Scientist: This site mixes greasy side chains on strands and helices with charged and polar neighbors, so a binder must cover the first without stranding the second. The target is an antirepressor protein C-terminal domain-containing protein from unclassified Candidatus Omnitrophota, possibly just one domain of it.

Target sequence: MSVKITFDFVNGQIVVEGAEGNLLKLAEQAKSIAPNLSEIRIITQQKQSKSEIPNSVQATDTRTVSLRDFAKSLNLNNTYERIAAIAYHAIKIQGRASFSVKEMSDWFGLCGFKKPSIMSVAFSDTKRKYGYIDSKARDQWNITTSGENIIIGLLESKK

Starting 86-residue minibinder: NNSEEEEEEDEKVMKQIKKYMKQLLKMKEALEAAGKTTEEHIFQQELVYGLIEAIDKYSDQPKILKRNLDMIGNFIEYIRKYLESQ

A model of the two together, with the target as the first chain:
Amino acid sequence: MSVKITFDFVNGQIVVEGAEGNLLKLAEQAKSIAPNLSEIRIITQQKQSKSEIPNSVQATDTRTVSLRDFAKSLNLNNTYERIAAIAYHAIKIQGRASFSVKEMSDWFGLCGFKKPSIMSVAFSDTKRKYGYIDSKARDQWNITTSGENIIIGLLESKK
Amino acid sequence: NNSEEEEEEDEKVMKQIKKYMKQLLKMKEALEAAGKTTEEHIFQQELVYGLIEAIDKYSDQPKILKRNLDMIGNFIEYIRKYLESQ
Repeated sequence: MSVKITFDFVNGQIVVEGAEGNLLKLAEQAKSIAPNLSEIRIITQQKQSKSEIPNSVQATDTRTVSLRDFAKSLNLNNTYERIAAIAYHAIKIQGRASFSVKEMSDWFGLCGFKKPSIMSVAFSDTKRKYGYIDSKARDQWNITTSGENIIIGLLESKK
Repeated sequence: NNSEEEEEEDEKVMKQIKKYMKQLLKMKEALEAAGKTTEEHIFQQELVYGLIEAIDKYSDQPKILKRNLDMIGNFIEYIRKYLESQ
């Protein structure tokens, strides 16, 4: 059963997507929880047709495994592996050209990882100690071949 | 006009949002660790994912976050009650 819930903070509404069977029940649950909602929108499952709803970037433009599901599947045990895994997802799966220190910090929060005390120091350590990431320009970071290989190895071991 | 009061209110909103985000991240871990596949459990997971995503999207817009503080809190309490019942 696949369902997705998107909160529209601008319009004060919730968009519920998924198989139609339980959508009405789930939408009524959401409405009863937050009676100040102006509208509950119910969308039939449209997994094969992307981007008809220009909502969340994660949902519409990159219909791939979510960052949090990806990071969770890899059993990441230290900050450097977590940085490499998130960088891998951002660069190789989402197709981004680069990422910033701020973006990584936000993505750590999204994944539920404990943030390092100073993310820029963690980046420098990841680059210097392990070579997983590198920077070609100020605050424009990328994953290296070494970082890719570590993550590919973790993916292969998780089968 | 009271710009100082607006800045103070924005800071209070962002402080509350940080508390909610911390709670949501803990709830996310708990729901995923339980690993249940019932429709209600999946609904709770998707509520958490959606809230985290929306808060992140508007993290630099305290006025929008303020309008939704009560809704965010209501969903967090709903999810907490579900987790406590498990």

Colleague: All structures and binding effects here come from prediction, with no laboratory measurement. Each trial makes replacements in the incumbent, the best binder so far.

Scientist: The first trial pairs L25K with F43W. Binder L25 has no steady contact, while F43 rests on target I5, L26 and Q29. Is this a better binder?

Colleague: No, they're predicted to be on par, so the start remains the incumbent. W43 reaches target V16, A27 and A30, but binder M71 and F75 lose target A34, perhaps cancelling the gain. The new lysine finds no partner.

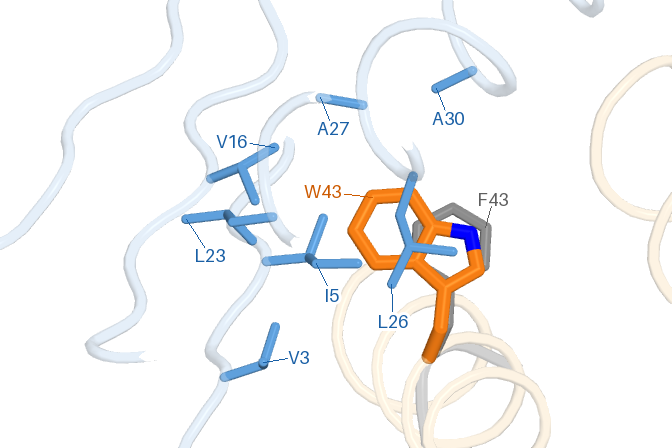
F43W near target I5, V16, L26 and A30, with the old side chain gray, the new one orange and target residues blue. These views use one predicted model apiece and draw its polar contacts as dashes; a bond that most other predictions lack is treated as absent in the text.

Scientist: Would L25D with N68S hurt binding? Binder L25 is free, and N68 lies against target F9 and hydrogen-bonds to its backbone.

Colleague: No, likely no real effect in the prediction, and neither is kept. S68 still touches F9 without the hydrogen bond, suggesting that bond is dispensable here. D25 makes no steady contact.

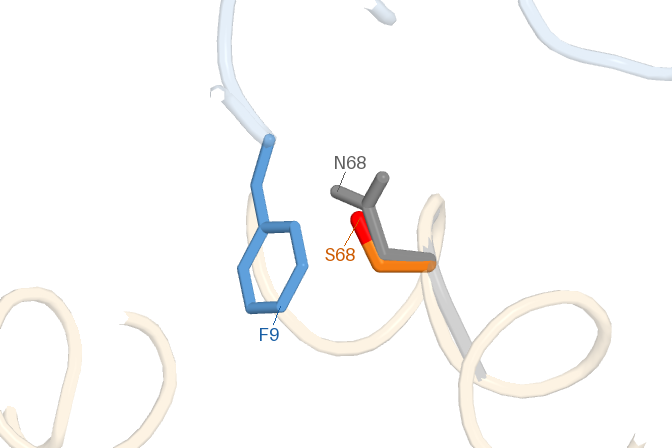
N68S beside target F9, with the old binder laid onto the new pose.

Scientist: Neither binder K22 nor D56 steadily touches the target. Should K22R with D56Y count as a gain of binding?

Colleague: Yes, it gains predicted binding and becomes the incumbent. The pose shifts, and Y56 nestles among target L67, H89, Q94, W107 and L110, hydrogen-bonding to H89. The binder's first helix also engages: M21 and L25 meet target D106, and K28 bonds to the backbone of target G109. R22 lies near the like charge of target K102. Burying a ring with a polar tip is the likelier benefit, though the replacements aren't separated.

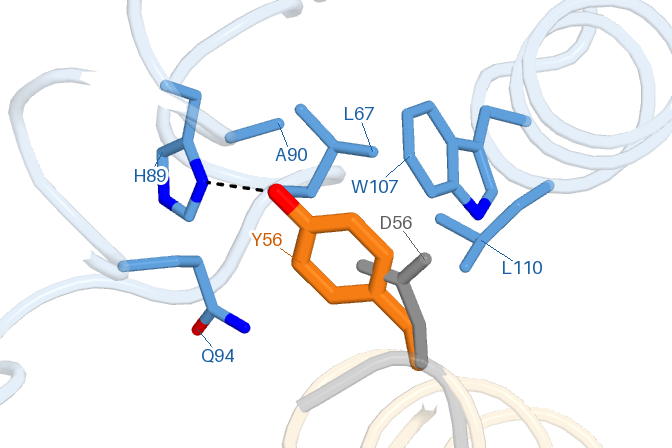
D56Y among target L67, H89, W107 and L110, with the old binder laid onto the new pose.

Scientist: Binder L25 now touches target D106 and G109. Claim: L25F binds better than the incumbent. Agree or disagree?

Colleague: Disagree; it's predicted to bind worse. The pose shifts, F25 finds no steady contact, and binder M21 and K28 lose their hold. The ring may be too bulky for this spot.

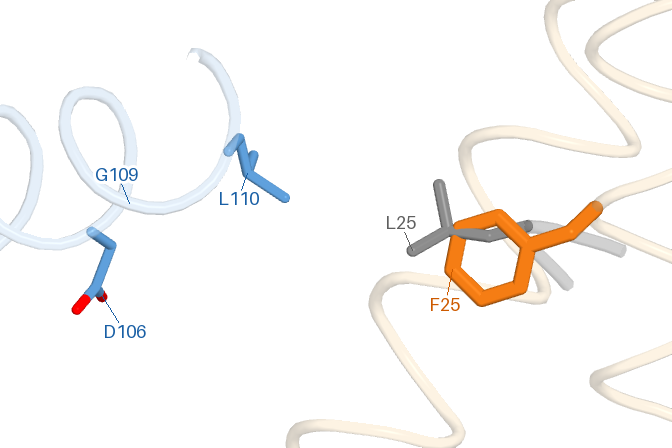
L25F near target D106, G109 and L110.

Scientist: Binder F75 covers target F7, I14 and I33. In what direction, if any, would F75I move binding?

Colleague: Downward, by prediction. I75 keeps only F7 of the three. A shorter, branched side chain probably cannot span this hydrophobic patch.

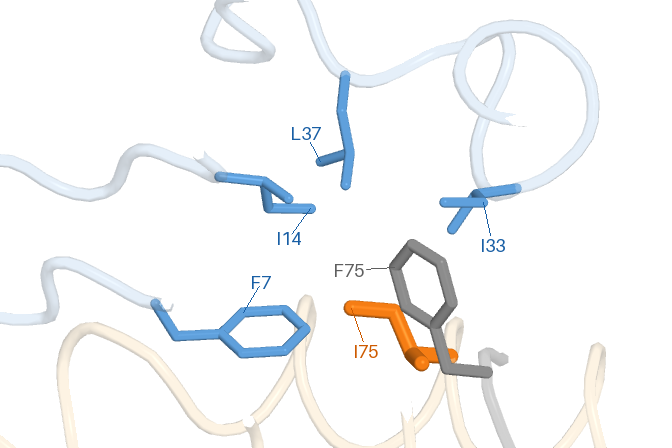
F75I near target F7, I14, I33 and L37.

Scientist: Binder E53 touches target S66 and L110 and bonds to the backbone of L67 and R68, while Y56 fills the pocket by target W107. Does E53F with Y56N make a better binder?

Colleague: No, a poorer one is predicted. The pose shifts, and neither new residue holds a steady contact. Losing either the hydrogen bonds or the buried ring could be responsible.

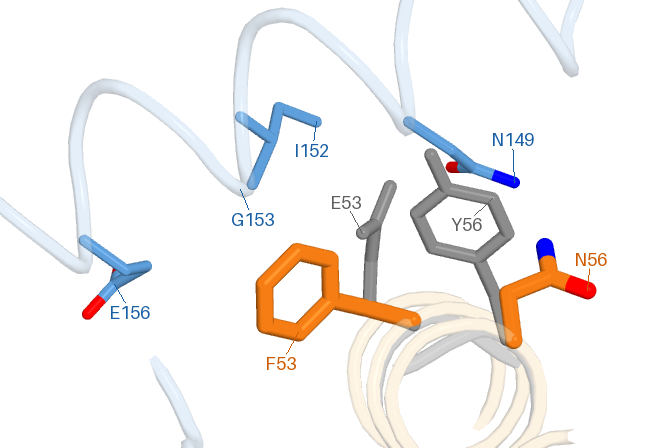
E53F and Y56N with target N149, I152 and E156, the old binder laid onto the new pose.

Scientist: Binder L65 leans on target F9. Would L65M hurt?

Colleague: Yes, it's predicted to hurt. M65 still touches F9, while contacts elsewhere lapse, including binder M21 with target D106. The local contacts don't explain this.

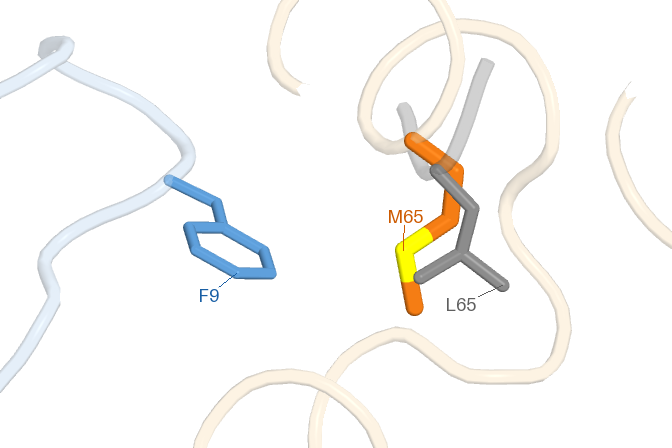
L65M beside target F9.

Scientist: Is Y56D with D60E a gain-of-binding variant? Binder Y56 occupies its pocket, and D60 grazes target R96.

Colleague: No, it loses predicted binding. The binder moves, leaving D56 against target V121 and E60 without a steady partner. Both variants that remove Y56 displace the binder, which suggests an anchor, although each carries a second replacement.

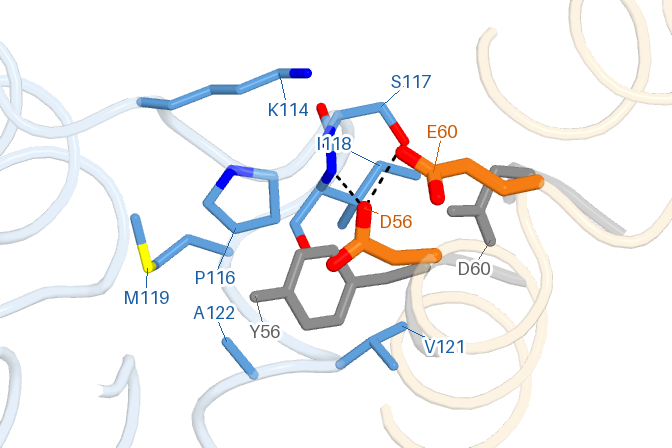
Y56D and D60E with target K114, M119 and V121, the old binder laid onto the new pose.

Scientist: Binder E39 brushes target M1 and N22, and M71 sits among target F7, F9, I14, L37 and I40. Claim: E39R with M71F beats the incumbent.

Colleague: Disagree; the prediction is weaker binding. R39 hydrogen-bonds to N22 but approaches the positive target K25, and F71 loses I40. Repulsion, a rigid ring replacing an adaptable chain, or both may be the cost.

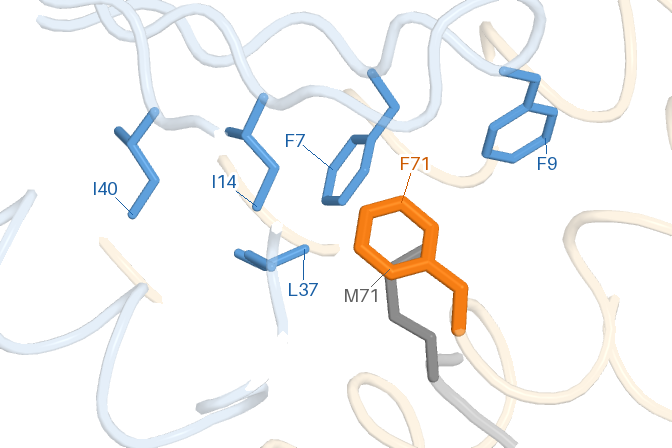
M71F among target F7, F9, I14, L37 and I40.

Scientist: Binder L51 rests on target F7. Which way would L51I move binding?

Colleague: Downward, in the prediction. I51 keeps F7, but binder M21 and L25 lose target D106, and K28 loses its backbone bond. Branching nearer the backbone might disturb how the helices sit, though the contacts don't show how.

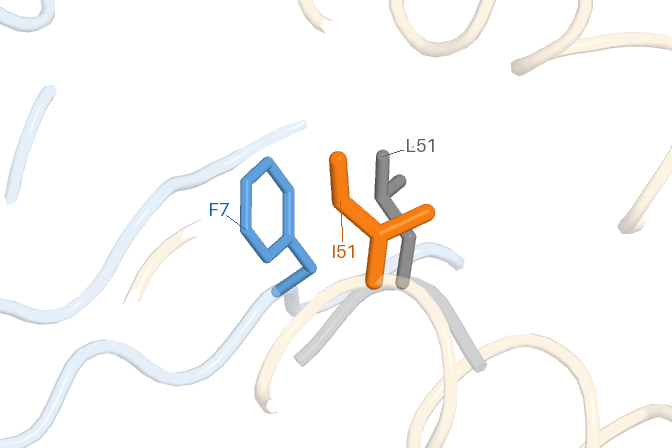
L51I beside target F7.

Scientist: Binder M21 touches target D106, and E53 bonds to the backbone of target L67 and R68. Is M21A with E53L a better binder?

Colleague: No, it's predicted to be far poorer, and no reliable binding arrangement emerges. Alanine has little reach and leucine's side chain cannot hydrogen-bond, but I can't apportion the loss.

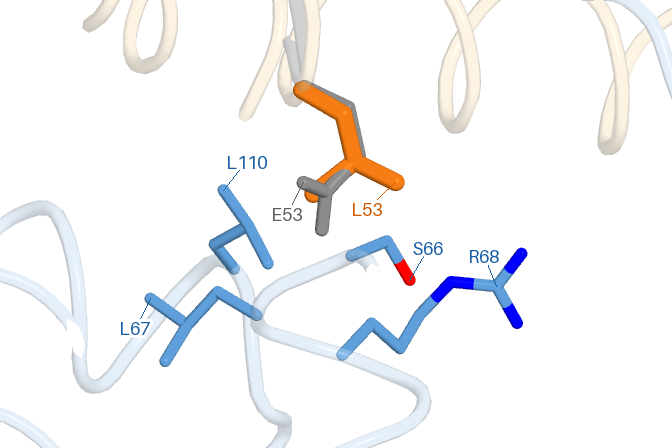
E53L near target S66, L67, R68 and L110, with the variant laid onto the earlier design's pose.

Scientist: Binder G50 only skims target I5 and F7. Would G50S hurt?

Colleague: Yes, it's predicted to hurt greatly. S50 touches both and bonds to the backbone of I5, yet binder M21 and L25 lose target D106. Even a small side chain may wedge the helix away from its best position.

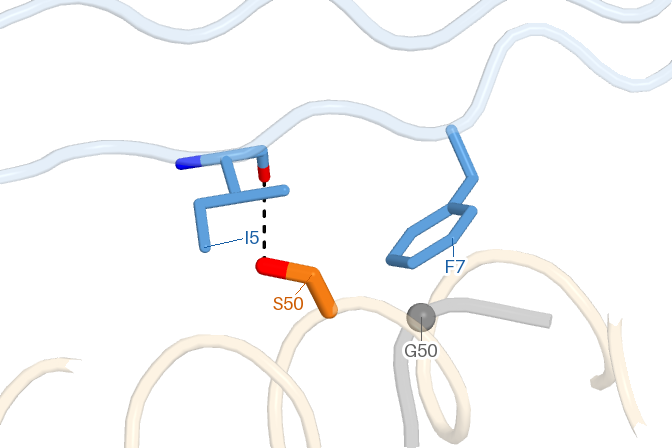
G50S beside target I5 and F7.

Scientist: Binder K57 lies against target D61. Should K57L count as a gain?

Colleague: Yes, it gains predicted binding and becomes the incumbent. L57 settles against target Q94, and binder Y49 picks up a hydrogen bond to target R68. Leucine may cover the nonpolar stretch of that glutamine while supporting the binder's helix.

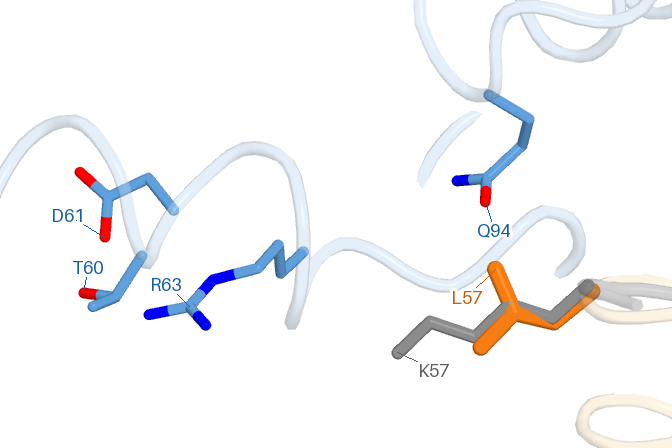
K57L near target T60, D61, R63 and Q94.

Scientist: Binder L25 still touches target D106 and G109. Claim: L25E is the better binder.

Colleague: Disagree; it's predicted to bind far worse. E25 merely grazes target L110, and binder M21 and K28 lose contacts. A negative charge near D106 probably repels. The earlier L25D was tolerated alongside N68S, but this helix had not yet engaged the target.

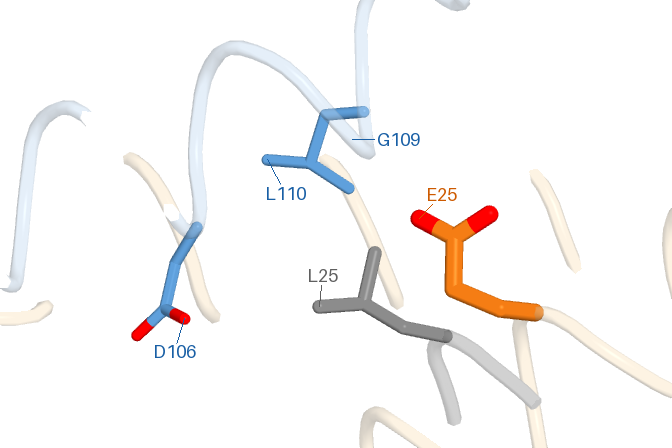
L25E near target D106, G109 and L110.

Scientist: Binder E53 holds the backbone of target L67 and R68, and N68 that of target F9. Where would E53V with N68M move binding?

Colleague: Sharply downward, by prediction. The pose shifts, V53 ends up by target I93, and M68 touches target F9 and G12. The backbone bonds vanish at both positions. Since serine was tolerated at 68 earlier, I suspect losing E53 matters more, though methionine's bulk could contribute.

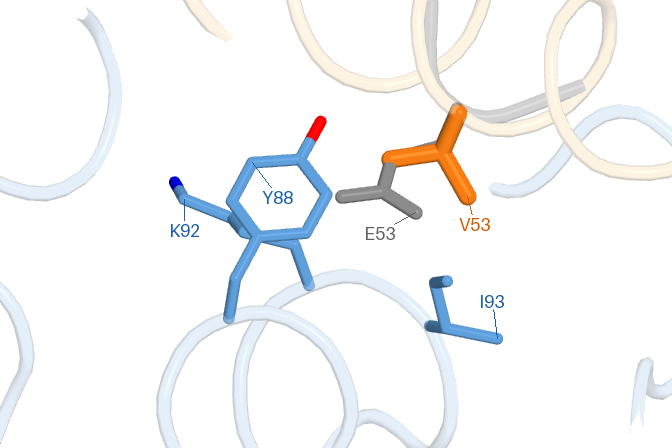
E53V near target Y88, K92 and I93, with the old binder laid onto the new pose.

Scientist: Binder R67 grazes target V10, and N74 has only slight contact with target I33 and A34. Does R67K with N74W make a better binder?

Colleague: Yes, it's predicted to be better, and both are kept. W74 spreads over target A34, P35 and L37, while K67 has no steady contact. Binder E39 gains a salt bridge to target K25, although E53 loses its bond to target R68. Covering that nonpolar loop is the plausible gain, but N74W isn't tested alone.

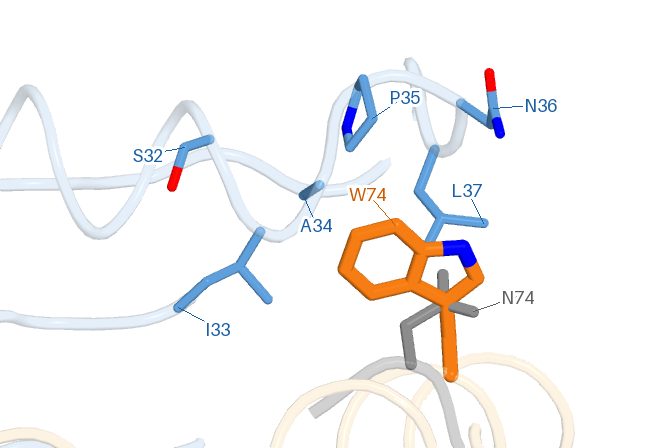
N74W near target I33, A34, P35 and L37.

Scientist: Which design is best overall?

Colleague: That one, carrying K22R, D56Y, K57L, R67K and N74W. It has a confidently modelled interface and is predicted to bind far better than the start.

Final sequence: NNSEEEEEEDEKVMKQIKKYMRQLLKMKEALEAAGKTTEEHIFQQELVYGLIEAIYLYSDQPKILKKNLDMIGWFIEYIRKYLESQ

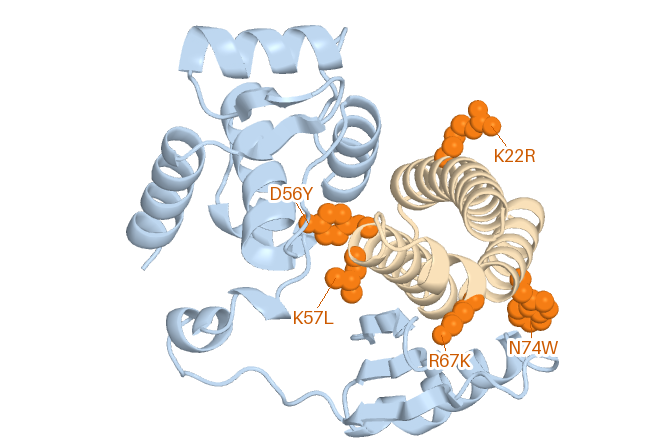
The final complex, with the target pale blue, the binder pale orange and side chains that differ from the start as orange spheres.

Scientist: So what does this target want from a binder?

Colleague: The predictions favor covering two surfaces. On the first, around target I5, F7, F9 and I33, they favor closely fitted hydrophobic binder residues: an aromatic at 43, L51, L65, M71 and F75, with W74 extending onto the loop. Glycine at binder position 50 appears to allow a close approach, and E39 complements target K25.

On the second, they favor binder Y56 in the pocket by target H89 and W107, leucine at 57, and E53 bonding to the target backbone. Binder M21, L25 and K28 hold the edge around target D106 and G109, contacts that often lapse in variants predicted to be weaker. Several of these preferences rest on paired replacements.

The predictions argue against small polar residues at binder position 56, hydrophobic ones at 53, serine at 50, and an acid or a bulky ring at 25 once that helix engages. Even mild swaps such as L51I and L65M lower predicted binding, so shape seems to matter as well as greasiness.